The target was a type II toxin-antitoxin system HigB family toxin from Sphaerotilaceae.

Target sequence: MNVVSQTRLRLFWTTHPTAKGSLANWYRTVSHARWTCFADVRKTYNSADLVGNFVVFNIGDYFRVVVDIAYATRHVYIKHVFTHPEYERWNP

Starting antibody Fv, numbered sequentially along each chain: VH: QVQLVQSGAEVKKPGSSVKVSCKASGYTFTKYTINWVRQAPGQGLEWMGWIDPYDGSPYYNPKFKGRVTITADKSTSTAYMELSSLRSEDTAVYYCARGTDYTPLAYWGQGTTVTVSS VL: DIVMTQSPDSLAVSLGERATINCRSSQSLDDDDDVIFLEWYQQKPGQPPKLLIYKASTRASGVPDRFSGSGSGTDFTLTISSLQAEDVAVYYCFHEGVLENTFGGGTKVEIK

Backbone model:
């Protein structure tokens, strides 16, 4: 998949340095993935959730990545990177 | 205070391996990534890779493809860099460095000189 | 893969004069979020590097005001407004990528 807005990862881990390893691995995995539907996403990340039009990944113990996936063009748009409390307060 | 103390200088033969240690103190070891950087005599800085000690995830500069291994031991707060199949061009000072909230390379070890000669 | 290219390789400047060091990236470092992951390091002989500038233009703590960083896109500059004797060093630009980090080739600054 082509991952867009990856600067949001770097901005997040500059203030949350324990997130770097897990988010970098997420980025690497998604960059090599060939997802055609949400079922494919769940084969890679079995805890991934559909929330409205967004896909939400649980990354490590404490982090969430919120994306919009365009399967036809193979694009993954990073919308938010959150801690667990930030995600709980987020209203899609 | 944050300190990164590296293992001592090493002299190696071509084709052998070297493992450099970086013992961290003065902070929670699993909180920050450790980067490895080398510098050949009279040359510039070359980034080798990083490790996140929190989950043990490493990433390697592709230029070292398959020769570098970076690990972390949480129980001793120590990161390791192993370089295999040594060549004379691998003669360098090897540094470990820890990030902060705004840079990956804020605190540096003292450096470890590795000399590869026959 | 981002390549960082510095110029010049070496620079001789009289005490009190301006030193200017250039760094060019192979791709734009600008993003939608107006944050530029470009850093400048100073290295004196026999010492590890020391952070001078981060986010292209922000001075690290304890770095004298004579050091400034500027630039955007692919072109970045470190300026030493009035060179001091203690500023004799090699200077490196650095980019933090998502996976890979990259140094420039370095610029040696000497007193003329």
């Amino acid at each position: 998949m082509n991952v867009v807005s990856q600067t949001r990862l770097r901005l997040f881990w500059t203030t949350h340095p324990t997130a770097k390893g897990s988010l970098a691995n997420w980025y690497r995995t998604v960059s090599h993935a060939r997802w055609t539907c949400f079922a494919d996403v769940r084969k890679t990340y079995n805890s991934a959730d559909l929330v409205g039009n967004f896909v939400v990944f649980n990354i490590g113990d404490y982090f969430r990545v919120v994306v919009d996936i365009a399967y036809a063009t193979r694009h993954v748009y990073i919308k938010h990177v959150f801690t667990h409390p930030e995600y709980e307060r987020w209203n899609p | 205070q944050v300190q990164l103390v590296q293992s001592g200088a090493e002299v190696k033969k071509p084709g052998s391996s070297v493992k450099v240690s970086c013992k961290a103190s003065g902070y929670t070891f699993t909180k920050y990534t450790i980067n490895w950087v080398r510098q050949a005599p009279g040359q510039g800085l070359e980034w080798m890779g990083w490790i996140d000690p929190y989950d043990g995830s490493p990433y390697y500069n592709p230029k070292f493809k398959g020769r570098v291994t970076i690990t972390a031991d949480k129980s001793t707060s120590t990161a390791y860099m192993e370089l295999s199949s040594l060549r004379s061009e691998d003669t360098a000072v090897y540094y470990c460095a820890r990030g902060t909230d705004y840079t990956p390379l804020a605190y540096w070890g003292q450096g470890t000189t590795v000399t590869v000669s026959s | 893969d981002i390549v960082m290219t510095q110029s010049p390789d070496s620079l001789a400047v009289s005490l009190g004069e301006r030193a200017t060091i250039n760094c060019r990236s192979s791709q734009s470092l600008d993003d939608d979020d107006d944050v530029i992951f470009l850093e400048w390091y100073q290295q004196k002989p026999g010492q590890p590097p020391k952070l001078l500038i981060y986010k292209a233009s922000t001075r690290a703590s304890g770095v004298p005001d004579r050091f400034s960083g500027s630039g955007s896109g692919t072109d970045f500059t470190l300026t030493i407004s009035s060179l001091q004797a203690e500023d004799v060093a090699v200077y490196y630009c650095f980019h933090e990528g998502v996976l890979e980090n990259t140094f420039g080739g370095g610029t040696k600054v000497e007193i003329k």

All structures and effects on binding were computed predictions, not measurements.

With tyrosine in place of heavy-chain Thr100 and Asp101 and serine in place of heavy-chain Ala106, the antibody was predicted to grip the target far more tightly. Among these residues, only Tyr101 grazed the target, at Thr14. The benefit may have been indirect, as heavy-chain Lys31 newly packed against target Pro17, and heavy-chain Tyr102 against target Thr14. This variant became the reference for further mutation and comparison.

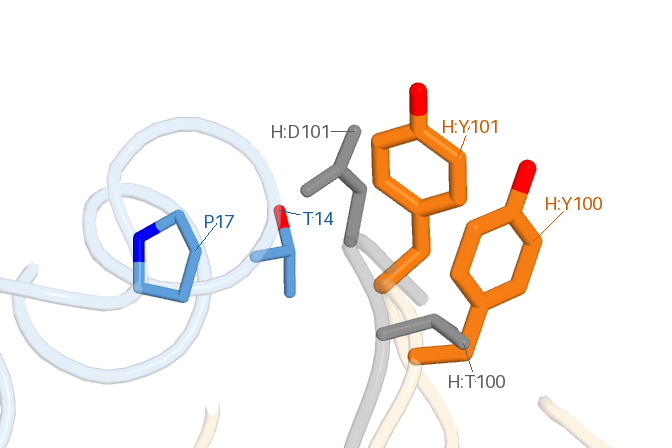
Tyrosine in place of heavy-chain Thr100 and Asp101 near target Thr14 and Pro17, with old side chains gray, new ones orange and target residues blue. Only one of the repeated predictions is pictured each time, with dashes for its possible hydrogen bonds; only those that persist from model to model count as bonds in the text.

Arginine in place of heavy-chain Lys31 and Ser57, with isoleucine in place of light-chain Val35, was expected to make binding much weaker. Ser57 had rested against target Gly21 and hydrogen-bonded to target Asn25, where arginine may have been too bulky. No reliable pose emerged to confirm this.

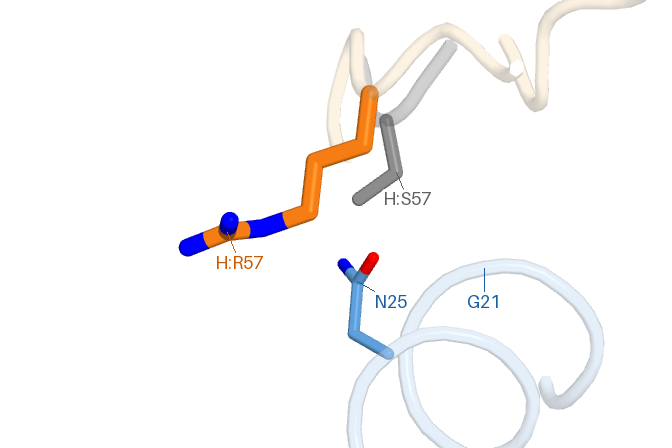
Arginine in place of heavy-chain Ser57, overlaid on the reference pose near target Gly21 and Asn25.

The modelled outcome of glycine in place of heavy-chain Thr33 and light-chain Asp33, with histidine in place of heavy-chain Tyr59, was a large loss of binding. The heavy-chain glycine gave up packing against target Lys20, and the light-chain glycine lost target Thr7, Leu11 and a salt bridge to Arg8. A new hydrogen bond from His59 to target Arg28 apparently could not make up for the missing side chains.

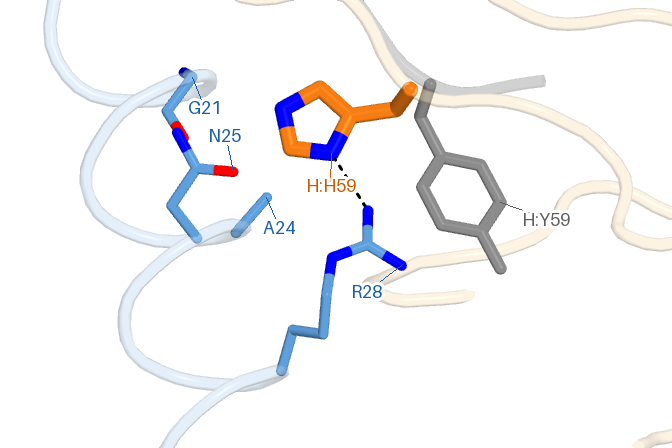
Histidine in place of heavy-chain Tyr59 near target Ala24, Asn25 and Arg28.

The computed effect of glycine in place of heavy-chain Thr30 and arginine in place of heavy-chain Ser57 was highly detrimental. The variant could not be placed confidently. Thr30 had only brushed target Thr18, so disruption of the Ser57 contacts seemed the likelier cause.

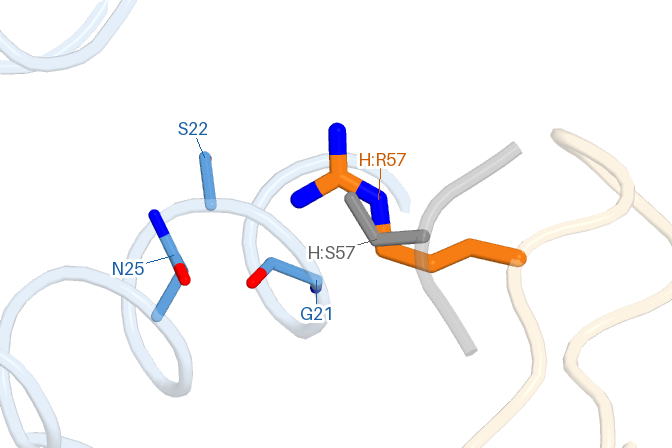
Arginine in place of heavy-chain Ser57 near target Gly21, Ser22 and Asn25.

A variant with leucine in place of heavy-chain Asp55 and light-chain Asp33, and phenylalanine in place of heavy-chain Tyr59, ranked about level with the reference for predicted binding. Leu55 traded a hydrogen bond to the target Ser22 backbone for packing, while Phe59 kept target Arg28 and added Ala24 and Asn25. Leu33 could not form a salt bridge with target Arg8, but light-chain Asp32 took over that role. Gains and losses plausibly cancelled, and the mutations were not kept.

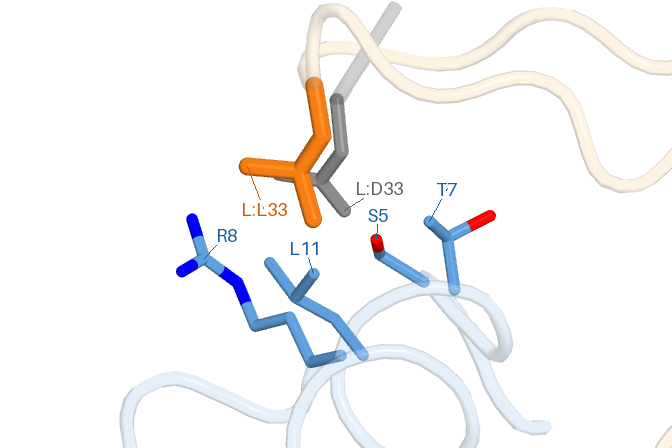
Leucine in place of light-chain Asp33 near target Thr7, Arg8 and Leu11.

Alanine in place of heavy-chain Asp52, phenylalanine in place of heavy-chain Tyr102 and aspartate in place of light-chain Glu96 greatly weakened predicted binding. Ala52 lost the hydrogen bond to the target Gly21 backbone. Asp96 kept a backbone hydrogen bond with target Arg10 but lost the salt bridge to target Lys20, probably because it was one carbon shorter. Phe102 shifted from target Thr14 to Leu11, which lost its light-chain packing.

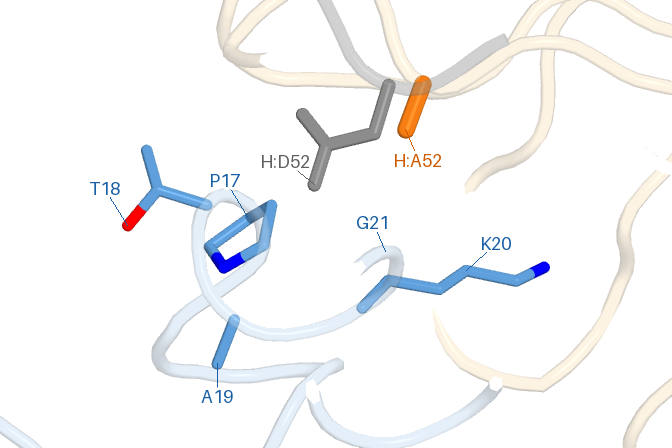
Alanine in place of heavy-chain Asp52 near target Thr18, Lys20 and Gly21.

With glutamine in place of heavy-chain Asp52, histidine in place of heavy-chain Tyr54 and aspartate in place of light-chain Glu96, the predicted grip was far looser. The original residues had engaged target Gly21, Thr18 and Lys20, respectively. The new contacts were uncertain, but the result again suggested a need for Asp52, Glu96 or both.

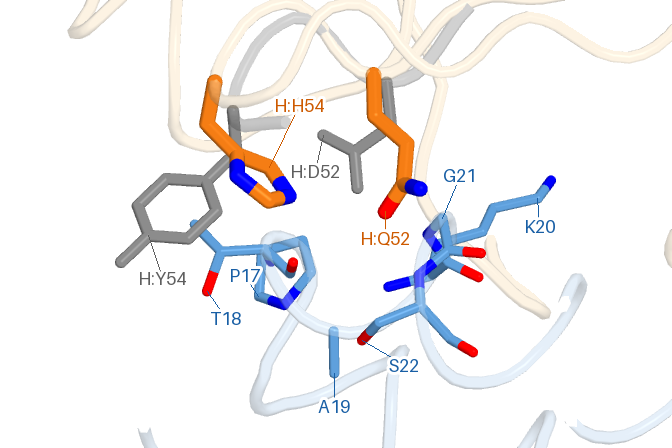
Glutamine and histidine in place of heavy-chain Asp52 and Tyr54, overlaid on the reference pose near target Thr18 and Gly21.

There was reason to expect much weaker binding with arginine in place of heavy-chain Ser57 and glutamate in place of light-chain Asp33. No dependable structure resulted. Glutamate preserved the charge that had paired with target Arg8, so suspicion fell mainly on the recurring Arg57.

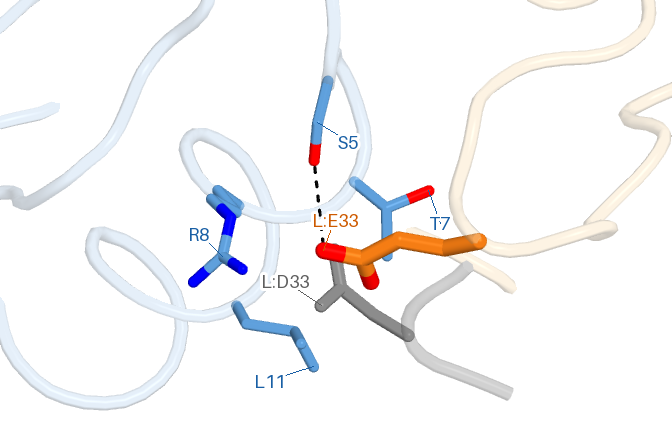
Glutamate in place of light-chain Asp33 near target Thr7, Arg8 and Leu11.

Arginine in place of heavy-chain Lys31 and Ser57 produced a large predicted loss of binding. The fate of their contacts with target Pro17, Gly21 and Asn25 was unresolved, but the pair was evidently harmful even without the earlier isoleucine at light-chain position 35.

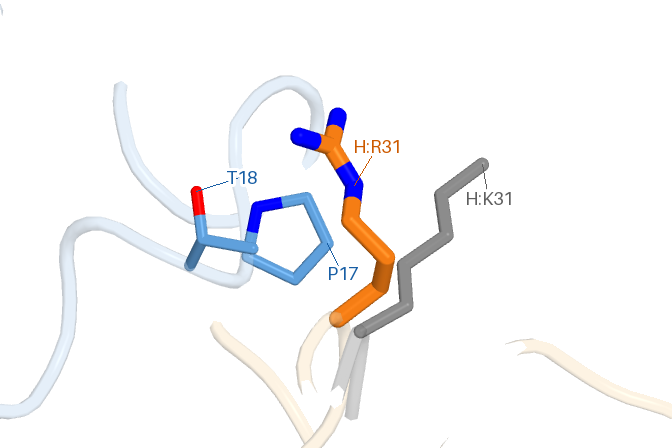
Arginine in place of heavy-chain Lys31, overlaid on the reference pose near target Pro17 and Thr18.

The modelled effect of aspartate in place of heavy-chain Ser57 and histidine in place of light-chain Leu99 was strongly unfavorable. Leu99 had lain against target Ala24, Tyr27 and Arg28, a patch that may suit polar histidine poorly. Position 57 may also disfavor larger side chains of either charge, although the pose was too uncertain to tell.

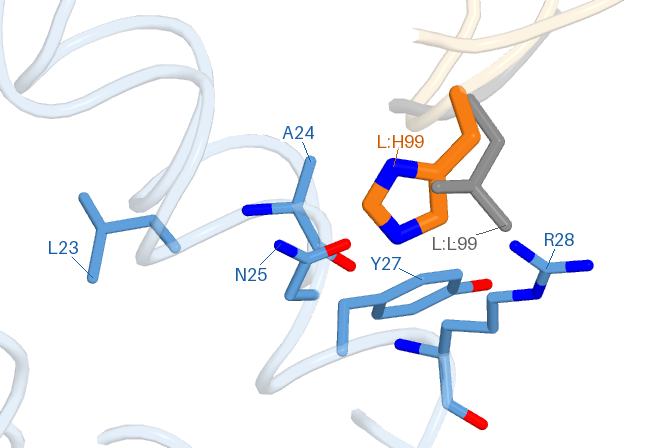
Histidine in place of light-chain Leu99, overlaid on the reference pose near target Ala24, Tyr27 and Arg28.

A variant with glycine in place of heavy-chain Tyr54 and leucine in place of light-chain Phe37 ranked far below the reference for computed binding. Tyr54 had covered target Thr18, and Phe37 had spanned target Thr7, Arg10, Leu11 and Thr14. Removing both aromatic rings presumably reduced packing, though the new arrangement remained unclear.

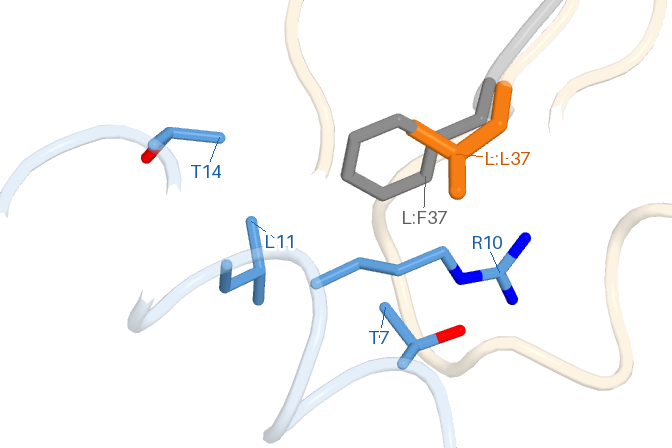
Leucine in place of light-chain Phe37, overlaid on the reference pose near target Thr7, Arg10, Leu11 and Thr14.

Isoleucine in place of heavy-chain Thr33 and glutamate in place of light-chain Asp33 strengthened predicted binding. Like threonine, Ile33 packed against target Lys20, perhaps matching the lysine's hydrocarbon stem better. The longer Glu33 retained target Thr7, Leu11 and the Arg8 salt bridge, and now also packed along that arginine. Heavy-chain Lys31 lost its contact with target Pro17. Neither mutation could be credited alone, and both were carried forward as the new reference.

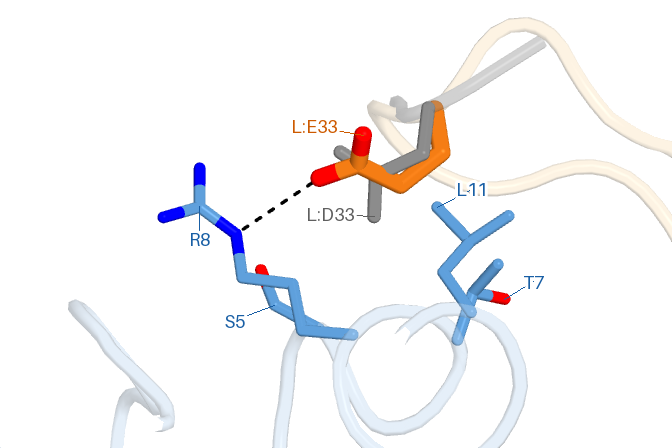
Glutamate in place of light-chain Asp33 near target Ser5, Thr7, Arg8 and Leu11.

With threonine in place of heavy-chain Ile33 and serine in place of light-chain Asp31 and Asp32, the antibody was predicted to hold the target far more loosely. Asp31 had hydrogen-bonded to target Thr7, while Asp32 had hydrogen-bonded to target Ser5 and formed a salt bridge with target Arg8. Short, neutral serines probably could not sustain this network, but the pose was unreliable and the return to threonine may have contributed.

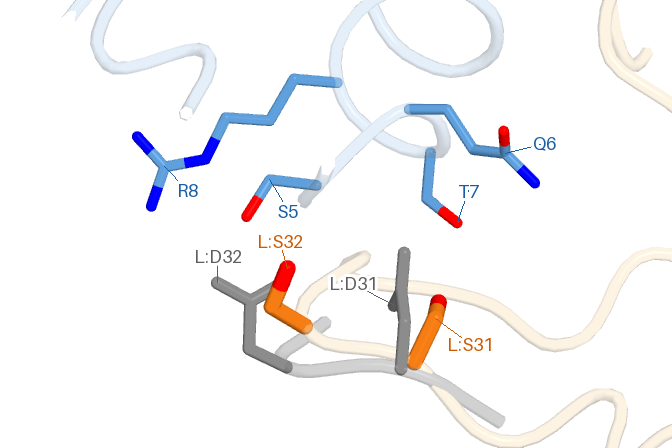
Serine in place of light-chain Asp31 and Asp32, overlaid on the reference pose near target Ser5, Thr7 and Arg8.

Arginine in place of heavy-chain Asp55, with aspartate in place of light-chain Gly97 and Val98, was expected to weaken binding sharply. Val98 had nestled among target Gln6, Arg10, Trp13 and Tyr27, where burying a charge would likely be costly. Arg55 may also have broken the hydrogen bond to target Ser22. Without a trustworthy structure, both explanations remained tentative.

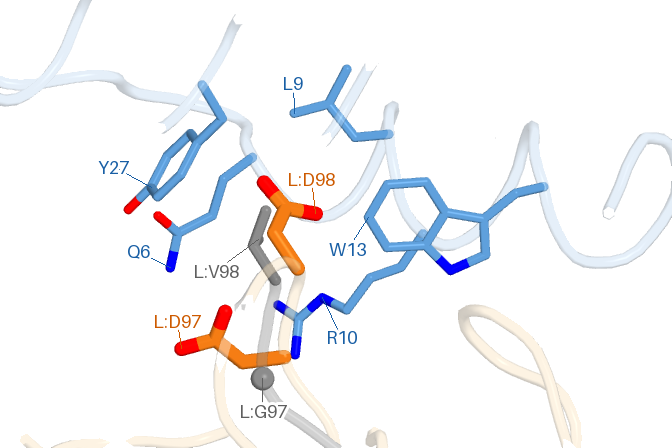
Aspartate in place of light-chain Gly97 and Val98, overlaid on the reference pose near target Arg10, Trp13 and Tyr27.

The computed outcome of aspartate in place of light-chain Glu33 and isoleucine in place of light-chain Val35 was a large drop in binding. Asp33 gained a hydrogen bond to target Ser5 but lost target Arg8 and Leu11. Ile35 still met Leu11, while light-chain Phe37 lost its packing against target Thr7. The shorter acid, the bulkier isoleucine or both may have unsettled the loop.

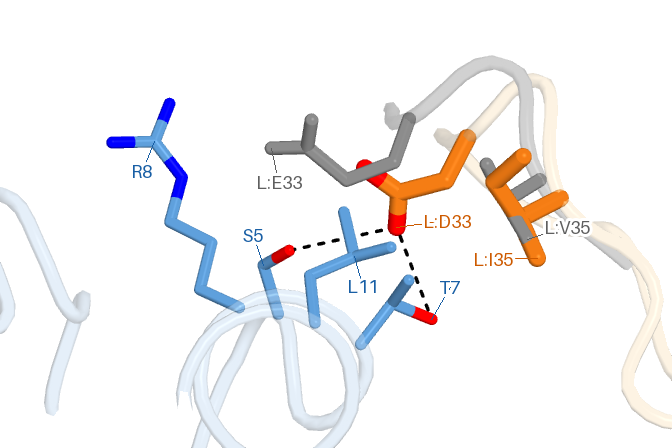
Aspartate and isoleucine in place of light-chain Glu33 and Val35 near target Ser5, Thr7, Arg8 and Leu11.

The best design, predicted to bind far better than the start, carried heavy-chain Ile33, Tyr100, Tyr101 and Ser106 with light-chain Glu33: VH: QVQLVQSGAEVKKPGSSVKVSCKASGYTFTKYIINWVRQAPGQGLEWMGWIDPYDGSPYYNPKFKGRVTITADKSTSTAYMELSSLRSEDTAVYYCARGYYYTPLSYWGQGTTVTVSS VL: DIVMTQSPDSLAVSLGERATINCRSSQSLDDDEDVIFLEWYQQKPGQPPKLLIYKASTRASGVPDRFSGSGSGTDFTLTISSLQAEDVAVYYCFHEGVLENTFGGGTKVEIK

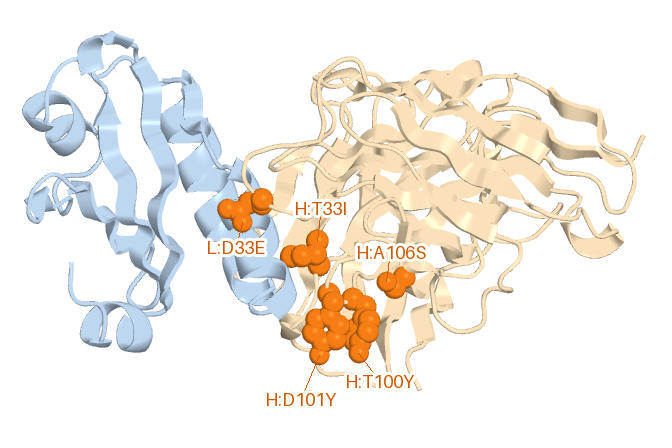
The final complex, with the target pale blue, the antibody pale orange and side chains that differ from the start as orange spheres.

On this largely helical site, the predictions favored acidic light-chain residues at positions 31 to 33, facing target Ser5, Thr7 and Arg8, and light-chain Glu96 reaching target Lys20. They favored hydrophobic packing from light-chain Val35 and Phe37 around target Leu11, light-chain Val98 and Leu99 around target Tyr27, and heavy-chain Ile33 and Trp50 against target Lys20. Small polar heavy-chain residues, Asp52 and Ser57, suited target Gly21 and Asn25, while heavy-chain Tyr100, Tyr101 and Ser106 helped as a group, perhaps by positioning their neighbors.

Leucine at heavy-chain 55 and light-chain 33 and phenylalanine at heavy-chain 59 were tolerated together. Although every mutation was tested alongside others, the predictions argued against large or charged residues at heavy-chain 57, shortening the contacting acids, removing interface aromatic rings, and placing polar side chains at light-chain 98 and 99.